Q: The target is a bacterial ParB/Sulfiredoxin domain-containing protein: MTLNGEEHSGQGNLTMASEQQDEALEAALRQAIRAQYHFRASEQGLLAWDVRRLVRLSRDLPVQAVALGEIAELEQVHWYGHDAASPTVRSVVAHCQLMMAADLAYPILLDSAGRVMDGMHRIGKALLLGHSHIEASRFAVDPEPDYQGCDPDTLPYDD

The starting minibinder is: RRIDLSRMSPEELDRFIEEFDRRLREEPGAPITRSELMKVSALKAAGYPGAERALERFRRLRR

The two are predicted to dock like this:
């Protein structure tokens, strides 16, 4: 029987080895992580990390409560201004809907400088709920980007 | 070692959840890995009542 009788009934394949472990973990994480890539602006153009790779690289990191007041990026423009995105009412509502749908059981991911690599909608939800802290893992050594100088429209996506 | 949730029986999943919850109660200073928390969270999403209770204890103990 599958671990999730409803959603995983089609996963009765018993031949899976270590690849099935990674696949099951990745499937669970896709439900908690909507964006496939984390992007950052840089002097070398747009950097991109495959979030699934970040999940694999971070699996053994401890989870610790981080004070929301220590997340400096909350005071910076985050979703807007980089790619012609504008804070229209519809765009703001779309982000609010993502915050409401977020599951705080899934810890966020921070780079070594404490910048958010994954989980900004979860942070938004925690703020809306009046929480002071959020569960996070933090890289001691930051992973290299998977792409540099990239155009988000040209990257591979699993659609 | 890596745990594959999709290859575990319901009894094995319950034991995984119970061990996570036991560590919360009996080893409150022990670190919890990102992977462990993600897995218990996925089990909560899959409807396992023990996972929901364990996650509620986790949040309460770490305030």
């Amino acid at each position: 029987m599958t671990l999730n009788g409803e959603e995983h009934s089609g996963q009765g394949n018993l031949t899976m080895a270590s690849e099935q472990q990674d696949e099951a973990l990745e499937a669970a994480l896709r439900q908690a992580i909507r964006a496939q890539y984390h992007f950052r602006a840089s002097e070398q153009g747009l950097l991109a990390w495959d979030v699934r790779r970040l999940v694999r690289l971070s699996r053994d990191l401890p989870v610790q409560a981080v004070a929301l007041g220590e997340i400096a990026e909350l005071e910076q423009v985050h979703w807007y201004g980089h790619d012609a995105a504008s804070p229209t009412v519809r765009s703001v509502v779309a982000h609010c809907q993502l915050m409401m749908a977020a599951d705080l059981a899934y810890p966020i991911l921070l780079d070594s400088a404490g910048r958010v690599m994954d989980g900004m909608h979860r942070i938004g939800k925690a703020l809306l709920l009046g929480h002071s802290h959020i569960e996070a893992s933090r890289f001691a050594v930051d992973p290299e980007p998977d792409y540099q100088g990239c155009d988000p429209d040209t990257l591979p996506y699993d659609d | 070692r890596r745990i594959d949730l999709s290859r575990m029986s319901p009894e094995e999943l319950d034991r995984f959840i119970e061990e996570f919850d036991r560590r919360l109660r009996e080893e409150p200073g022990a670190p919890i890995t990102r992977s462990e928390l993600m897995k218990v969270s996925a089990l909560k999403a899959a409807g396992y009542p023990g996972a929901e209770r364990a996650l509620e204890r986790f949040r309460r103990l770490r305030r």

A: All structures and changes in binding here are computed predictions, unconfirmed by measurement.

Q: Does the binder mutation I32P increase binding, decrease it or leave it unchanged?

A: Predicted binding decreases sharply. Loop residue I32 makes a backbone hydrogen bond with target V63, whereas the variant cannot be placed reliably. Proline lacks an amide hydrogen and restricts the backbone, which probably disrupts that pairing.

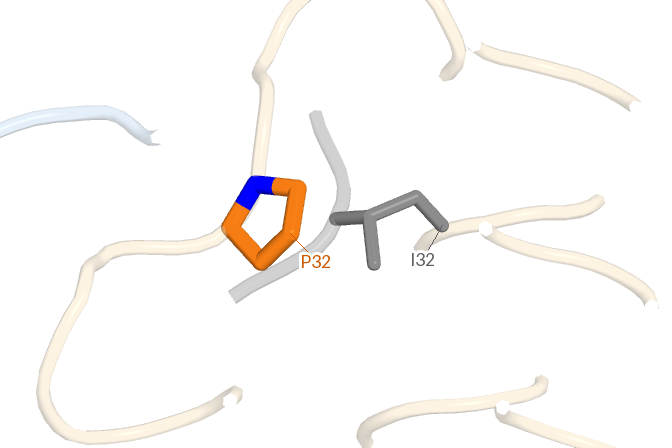
I32P is shown with the old side chain gray and the new one orange; target residues, blue in close-ups, are too distant to appear here. Dashes in these pictures mark polar contacts in a single prediction; the text counts only contacts that most of the models share.

Q: Is binding enhanced by L37M?

A: Yes, it is predicted to be, making this the working design. Both side chains rest against target V63 and P107 from helix 2, but flexible methionine may fit better. Binder F58 gains contact with target V63, while binder R62 loses its hydrogen bond to that residue's backbone.

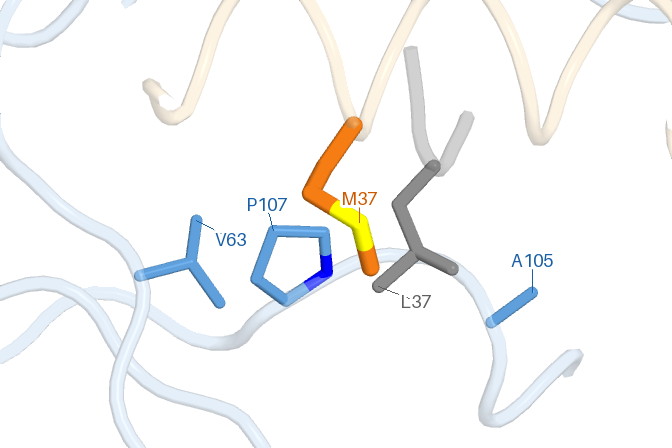
L37M is shown with target V63, A105 and P107.

Q: How's binding affected by S35V?

A: Negatively, in the prediction. Valine keeps this helix 2 position's packing and backbone hydrogen bond with target R59. However, the binder shifts: its R34 gains a backbone bond with target R59, and its L5 leaves target L25. Branched valine may suit this part of the helix less well.

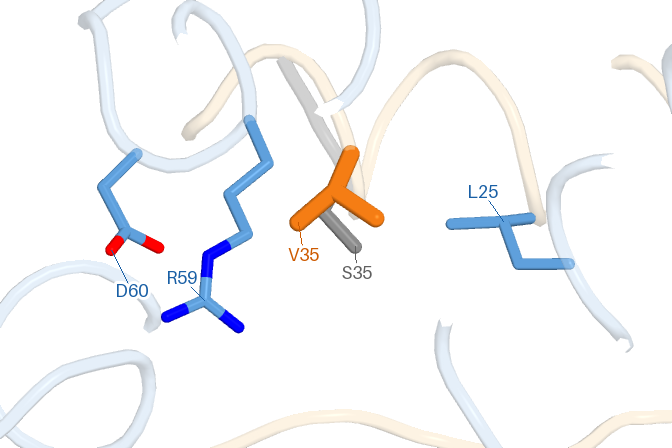
S35V is shown with target L25, R59 and D60, the old binder overlaid on the new pose.

Q: With L13P, does the binder become less sticky?

A: No, it is modelled as about equally sticky. L13 in helix 1 only grazes target L25, and proline makes no steady contact. The pose shifts and binder L5 loses target L25, apparently at little cost. The mutation is not kept.

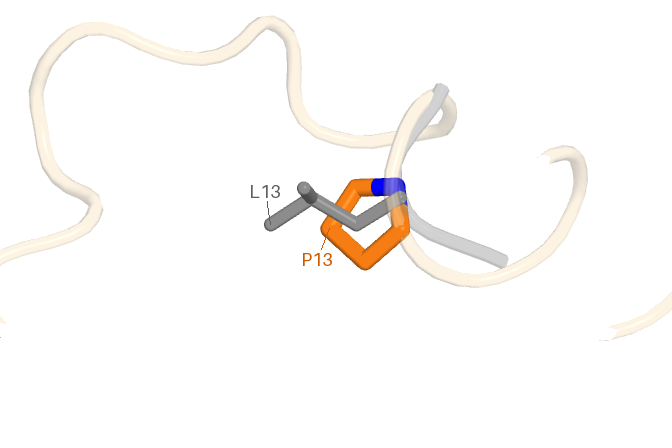
L13P is shown with the old binder overlaid on the new pose and no target residue in range.

Q: Is F58D worse at binding than the working design?

A: Yes, it is predicted to be far worse. F58 in helix 3 lies against target V63 and E135, and the variant has no dependable pose. Aspartate removes the ring and probably repels that glutamate.

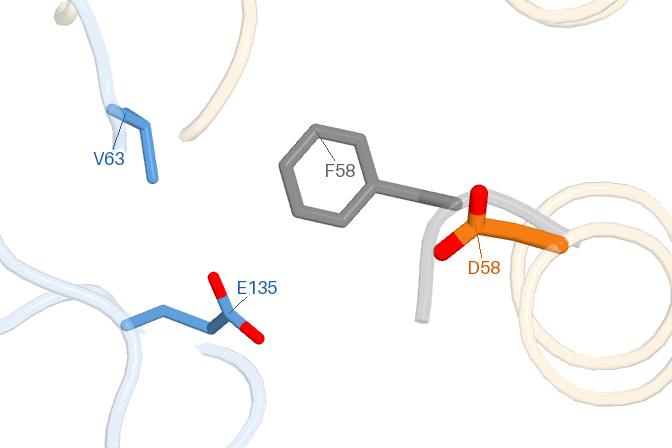
F58D is overlaid on the earlier pose beside target V63 and E135.

Q: How would you classify the effect of A42L on binding?

A: As a computed decrease. A42 in helix 2 touches target L29, and leucine also reaches target A28 and Y106. The added contacts don't explain the decline, though leucine may be too bulky here.

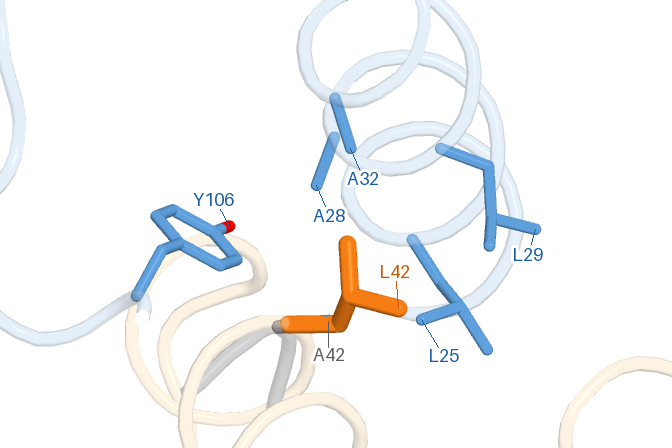
A42L is shown with target A28, L29 and Y106.

Q: Does M38D enhance binding?

A: No, predicted binding is greatly diminished. M38 in helix 2 sits against target Y106 and P107, and with aspartate no reliable complex emerges. Burying a charge against those rings is probably costly.

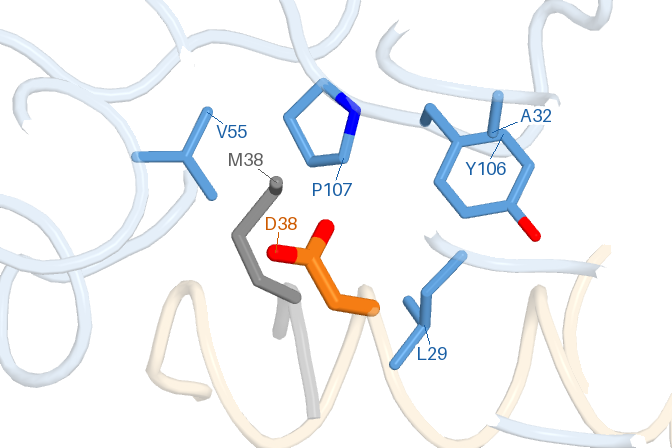
M38D is shown with target L29, Y106 and P107.

Q: How does A42T affect binding?

A: Positively, by prediction, so it joins L37M in the working design. Threonine keeps alanine's contact with target L29, adds target A28 and hydrogen-bonds to target Y106. Its modest size and hydroxyl may explain why it helps where leucine does not.

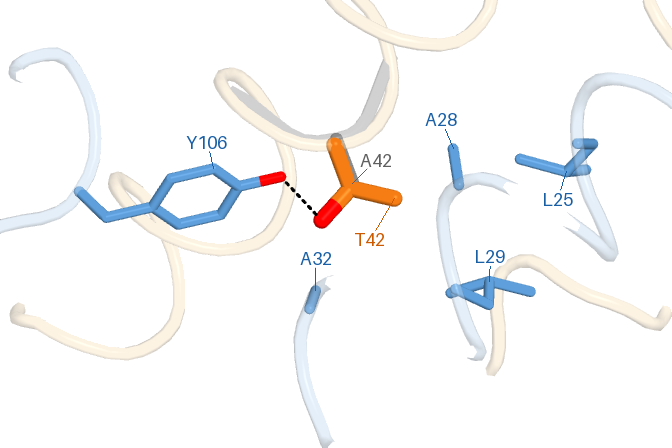
A42T is shown with target A28, L29 and Y106.

Q: Does R34I make the binder less sticky?

A: Yes, it is expected to be less sticky. R34 in helix 2 forms a salt bridge with target D118 and hydrogen bonds to target S58 and the P107 backbone. Isoleucine packs more widely and avoids the like charge of target R122, but losing those polar bonds seems to outweigh both.

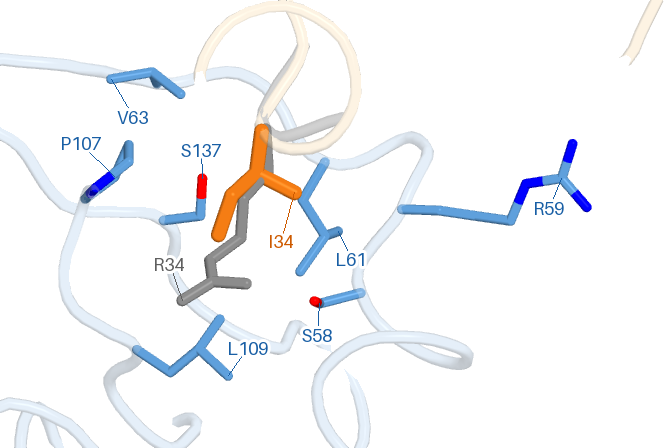
R34I is shown with target S58, P107, L109 and S137.

Q: Is P31S worse than the working design?

A: No, predicted binding is about equivalent, and proline stays. Either residue at this loop position merely brushes target P62, so little seems to be at stake.

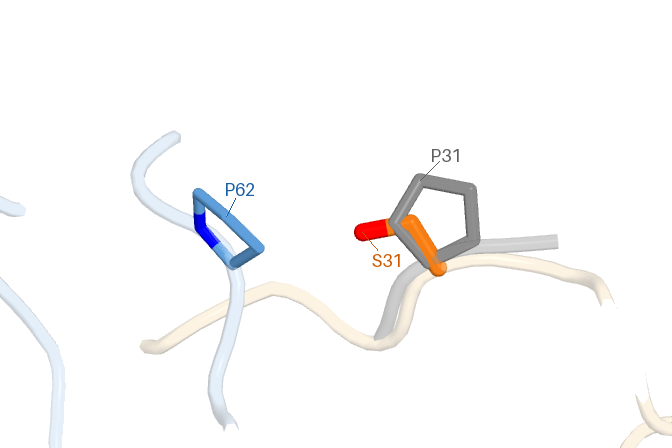
P31S is shown with target P62.

Q: Is binding increased, decreased or unchanged with L13K+F58Y+L61N?

A: Increased, as modelled, and all three enter the working design. Binder Y58 keeps phenylalanine's packing against target E135 and adds a hydrogen bond to it, while losing target V63. Binder position 13 still skims target L25, and position 61 in helix 3 has no steady contact either way. The tyrosine hydroxyl is a plausible contributor, but no variant isolates it.

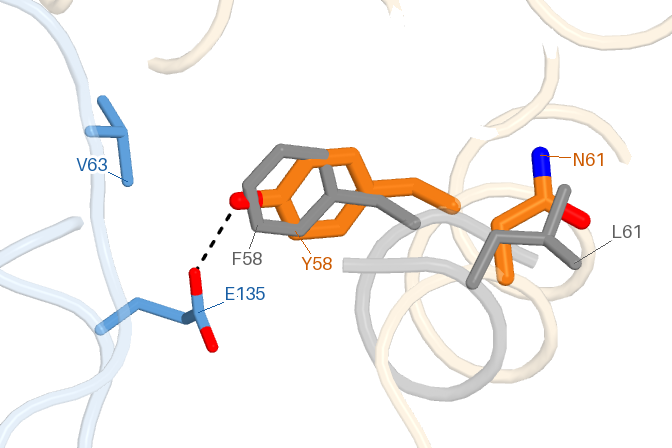
F58Y and L61N are shown with target V63 and E135.

Q: Is binding enhanced by A46Y?

A: No, computed binding is diminished. Both residues meet target A24 and L25 from helix 2, but with tyrosine the pose moves and binder T42 loses target A28 and L29. The large ring may push the helices apart.

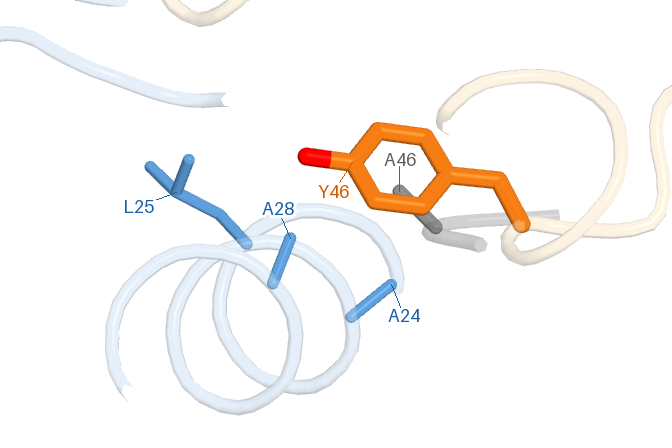
A46Y is shown with target A24, L25 and A28.

Q: How's binding affected by T33D?

A: Very negatively, in the prediction. Loop residue T33 leans on target D60, whereas aspartate holds no steady contact, plausibly because the two acids repel. The binder moves, and its R34 loses the salt bridge with target D118.

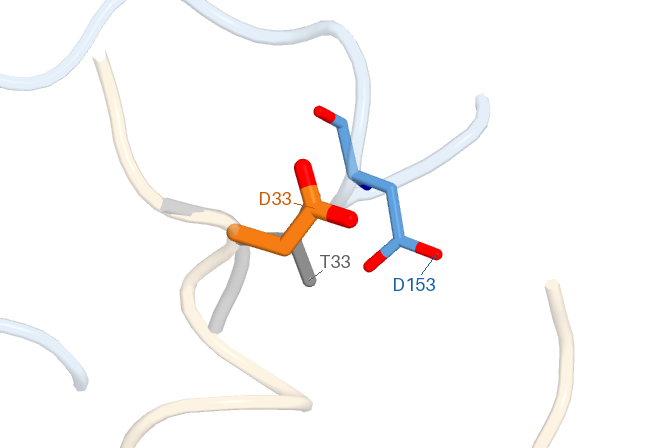
T33D is shown with target D153, the old binder overlaid on the new pose.

Q: With L5H+K13R+M38F, does the binder become less sticky?

A: Yes, it is predicted to. Binder loop position 5 trades target L25 for Q31, and position 13 loses its faint touch on target L25. Binder F38 keeps target Y106 and adds L29, I33 and P107, but the pose shifts, separating binder T42 from target L29 and binder A46 from target A24 and L25. No single mutation can be blamed.

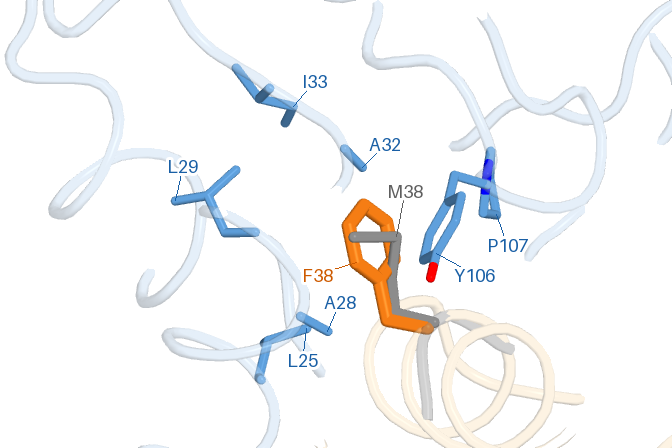
M38F is shown with target L29, I33, Y106 and P107, the old binder overlaid on the new pose.

Q: Is R34I, made in the present working design, worse at binding?

A: Yes, far worse in this prediction. Isoleucine preserves the backbone pairing with target L61 but again gives up the bonds to target D118 and the P107 backbone. Nonpolar packing appears to be a poor substitute.

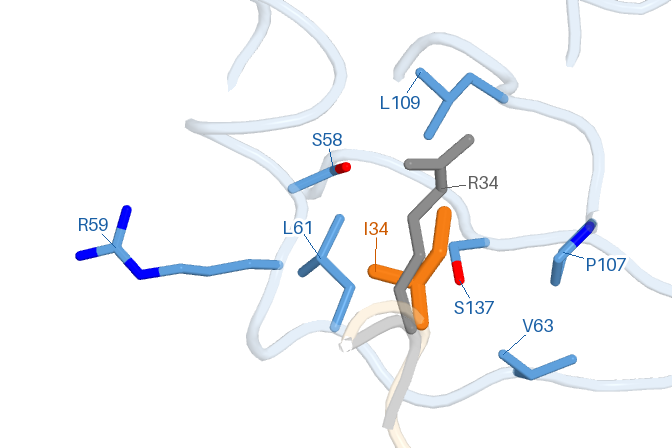
R34I is shown with target S58, L61 and P107, the old binder overlaid on the new pose.

Q: How would you classify the effect of S41F?

A: As a large decrease in predicted binding. S41 in helix 2 nestles against target A105 and Y106 and hydrogen-bonds to the A105 backbone. The variant has no trustworthy pose, probably because phenylalanine is too big and cannot make that bond.

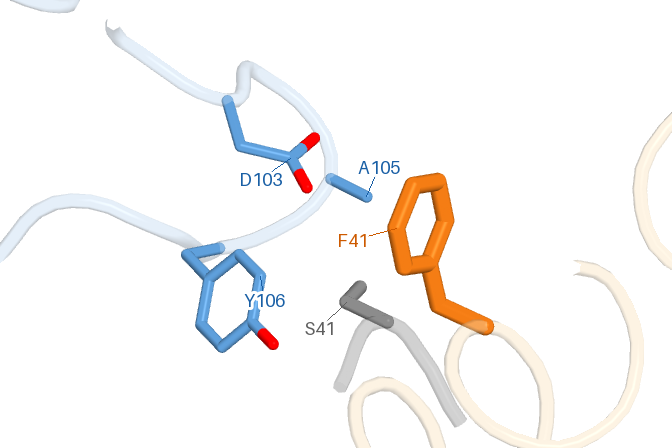
S41F is shown with target D103, A105 and Y106.

Q: Does S41Y enhance binding?

A: No, modelled binding is greatly diminished. Tyrosine touches target A105 but loses serine's hydrogen bond and its contact with target Y106. In the shifted pose, binder R1 bonds to target Y106, while binder R34 gains packing against target P107 but loses S58, D118 and S137. Both aromatic variants suggest a lack of room.

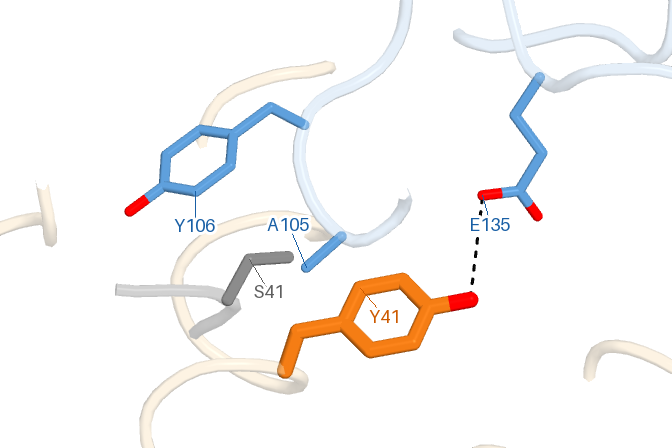
S41Y is shown with target A105, Y106 and E135.

Q: How's binding affected by R1D?

A: It isn't, really, according to the prediction, so arginine stays. The binder's terminal R1 has no steady contact, and aspartate only grazes target V55 and R59, probably too lightly for its charge to matter.

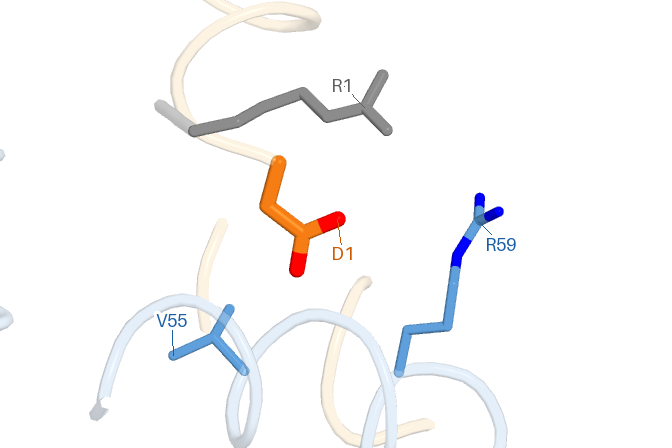
R1D is shown with target V55 and R59, the old binder overlaid on the new pose.

Q: Which design is best overall?

A: The one carrying L13K+L37M+A42T+F58Y+L61N, which is predicted to bind far better than the start and has a confidently modelled interface: RRIDLSRMSPEEKDRFIEEFDRRLREEPGAPITRSEMMKVSTLKAAGYPGAERALERYRRNRR

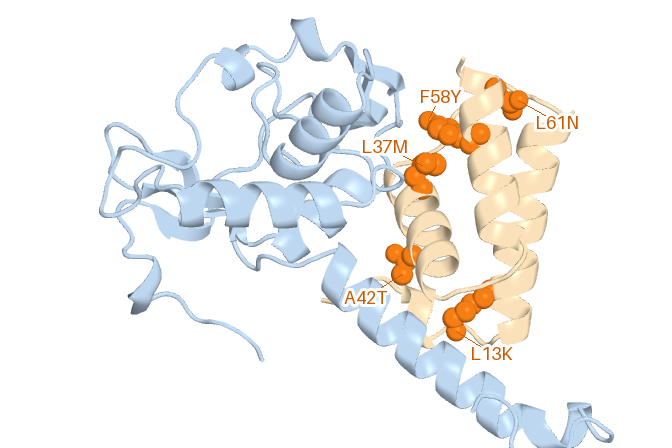
The final complex is shown with the target pale blue, the binder pale orange and the side chains that differ from the start as orange spheres.

Q: What does this target want from a binder?

A: The predictions favor backbone pairing of binder I32, R34 and S35 with target V63, L61 and R59, respectively, with the arginine also reaching target D118 and a neutral binder T33 beside target D60.

Along binder helix 2, they favor flexible nonpolar methionines at 37 and 38 against target V63, Y106 and P107, small hydroxyl residues at 41 and 42 bonding to target A105 and Y106, and a small alanine at 46 against target A24 and L25. Binder position 58 suits an aromatic ring next to target E135. Binder K44 forms a salt bridge with target D103, though no variant tests its value, and binder positions 1, 13 and 31 appear tolerant.

In the binder, the predictions argue against proline at 32, aspartate at 33, 38 or 58, isoleucine at 34, valine at 35, and bulky side chains at 41, 42 or 46, even where a mutation adds contacts.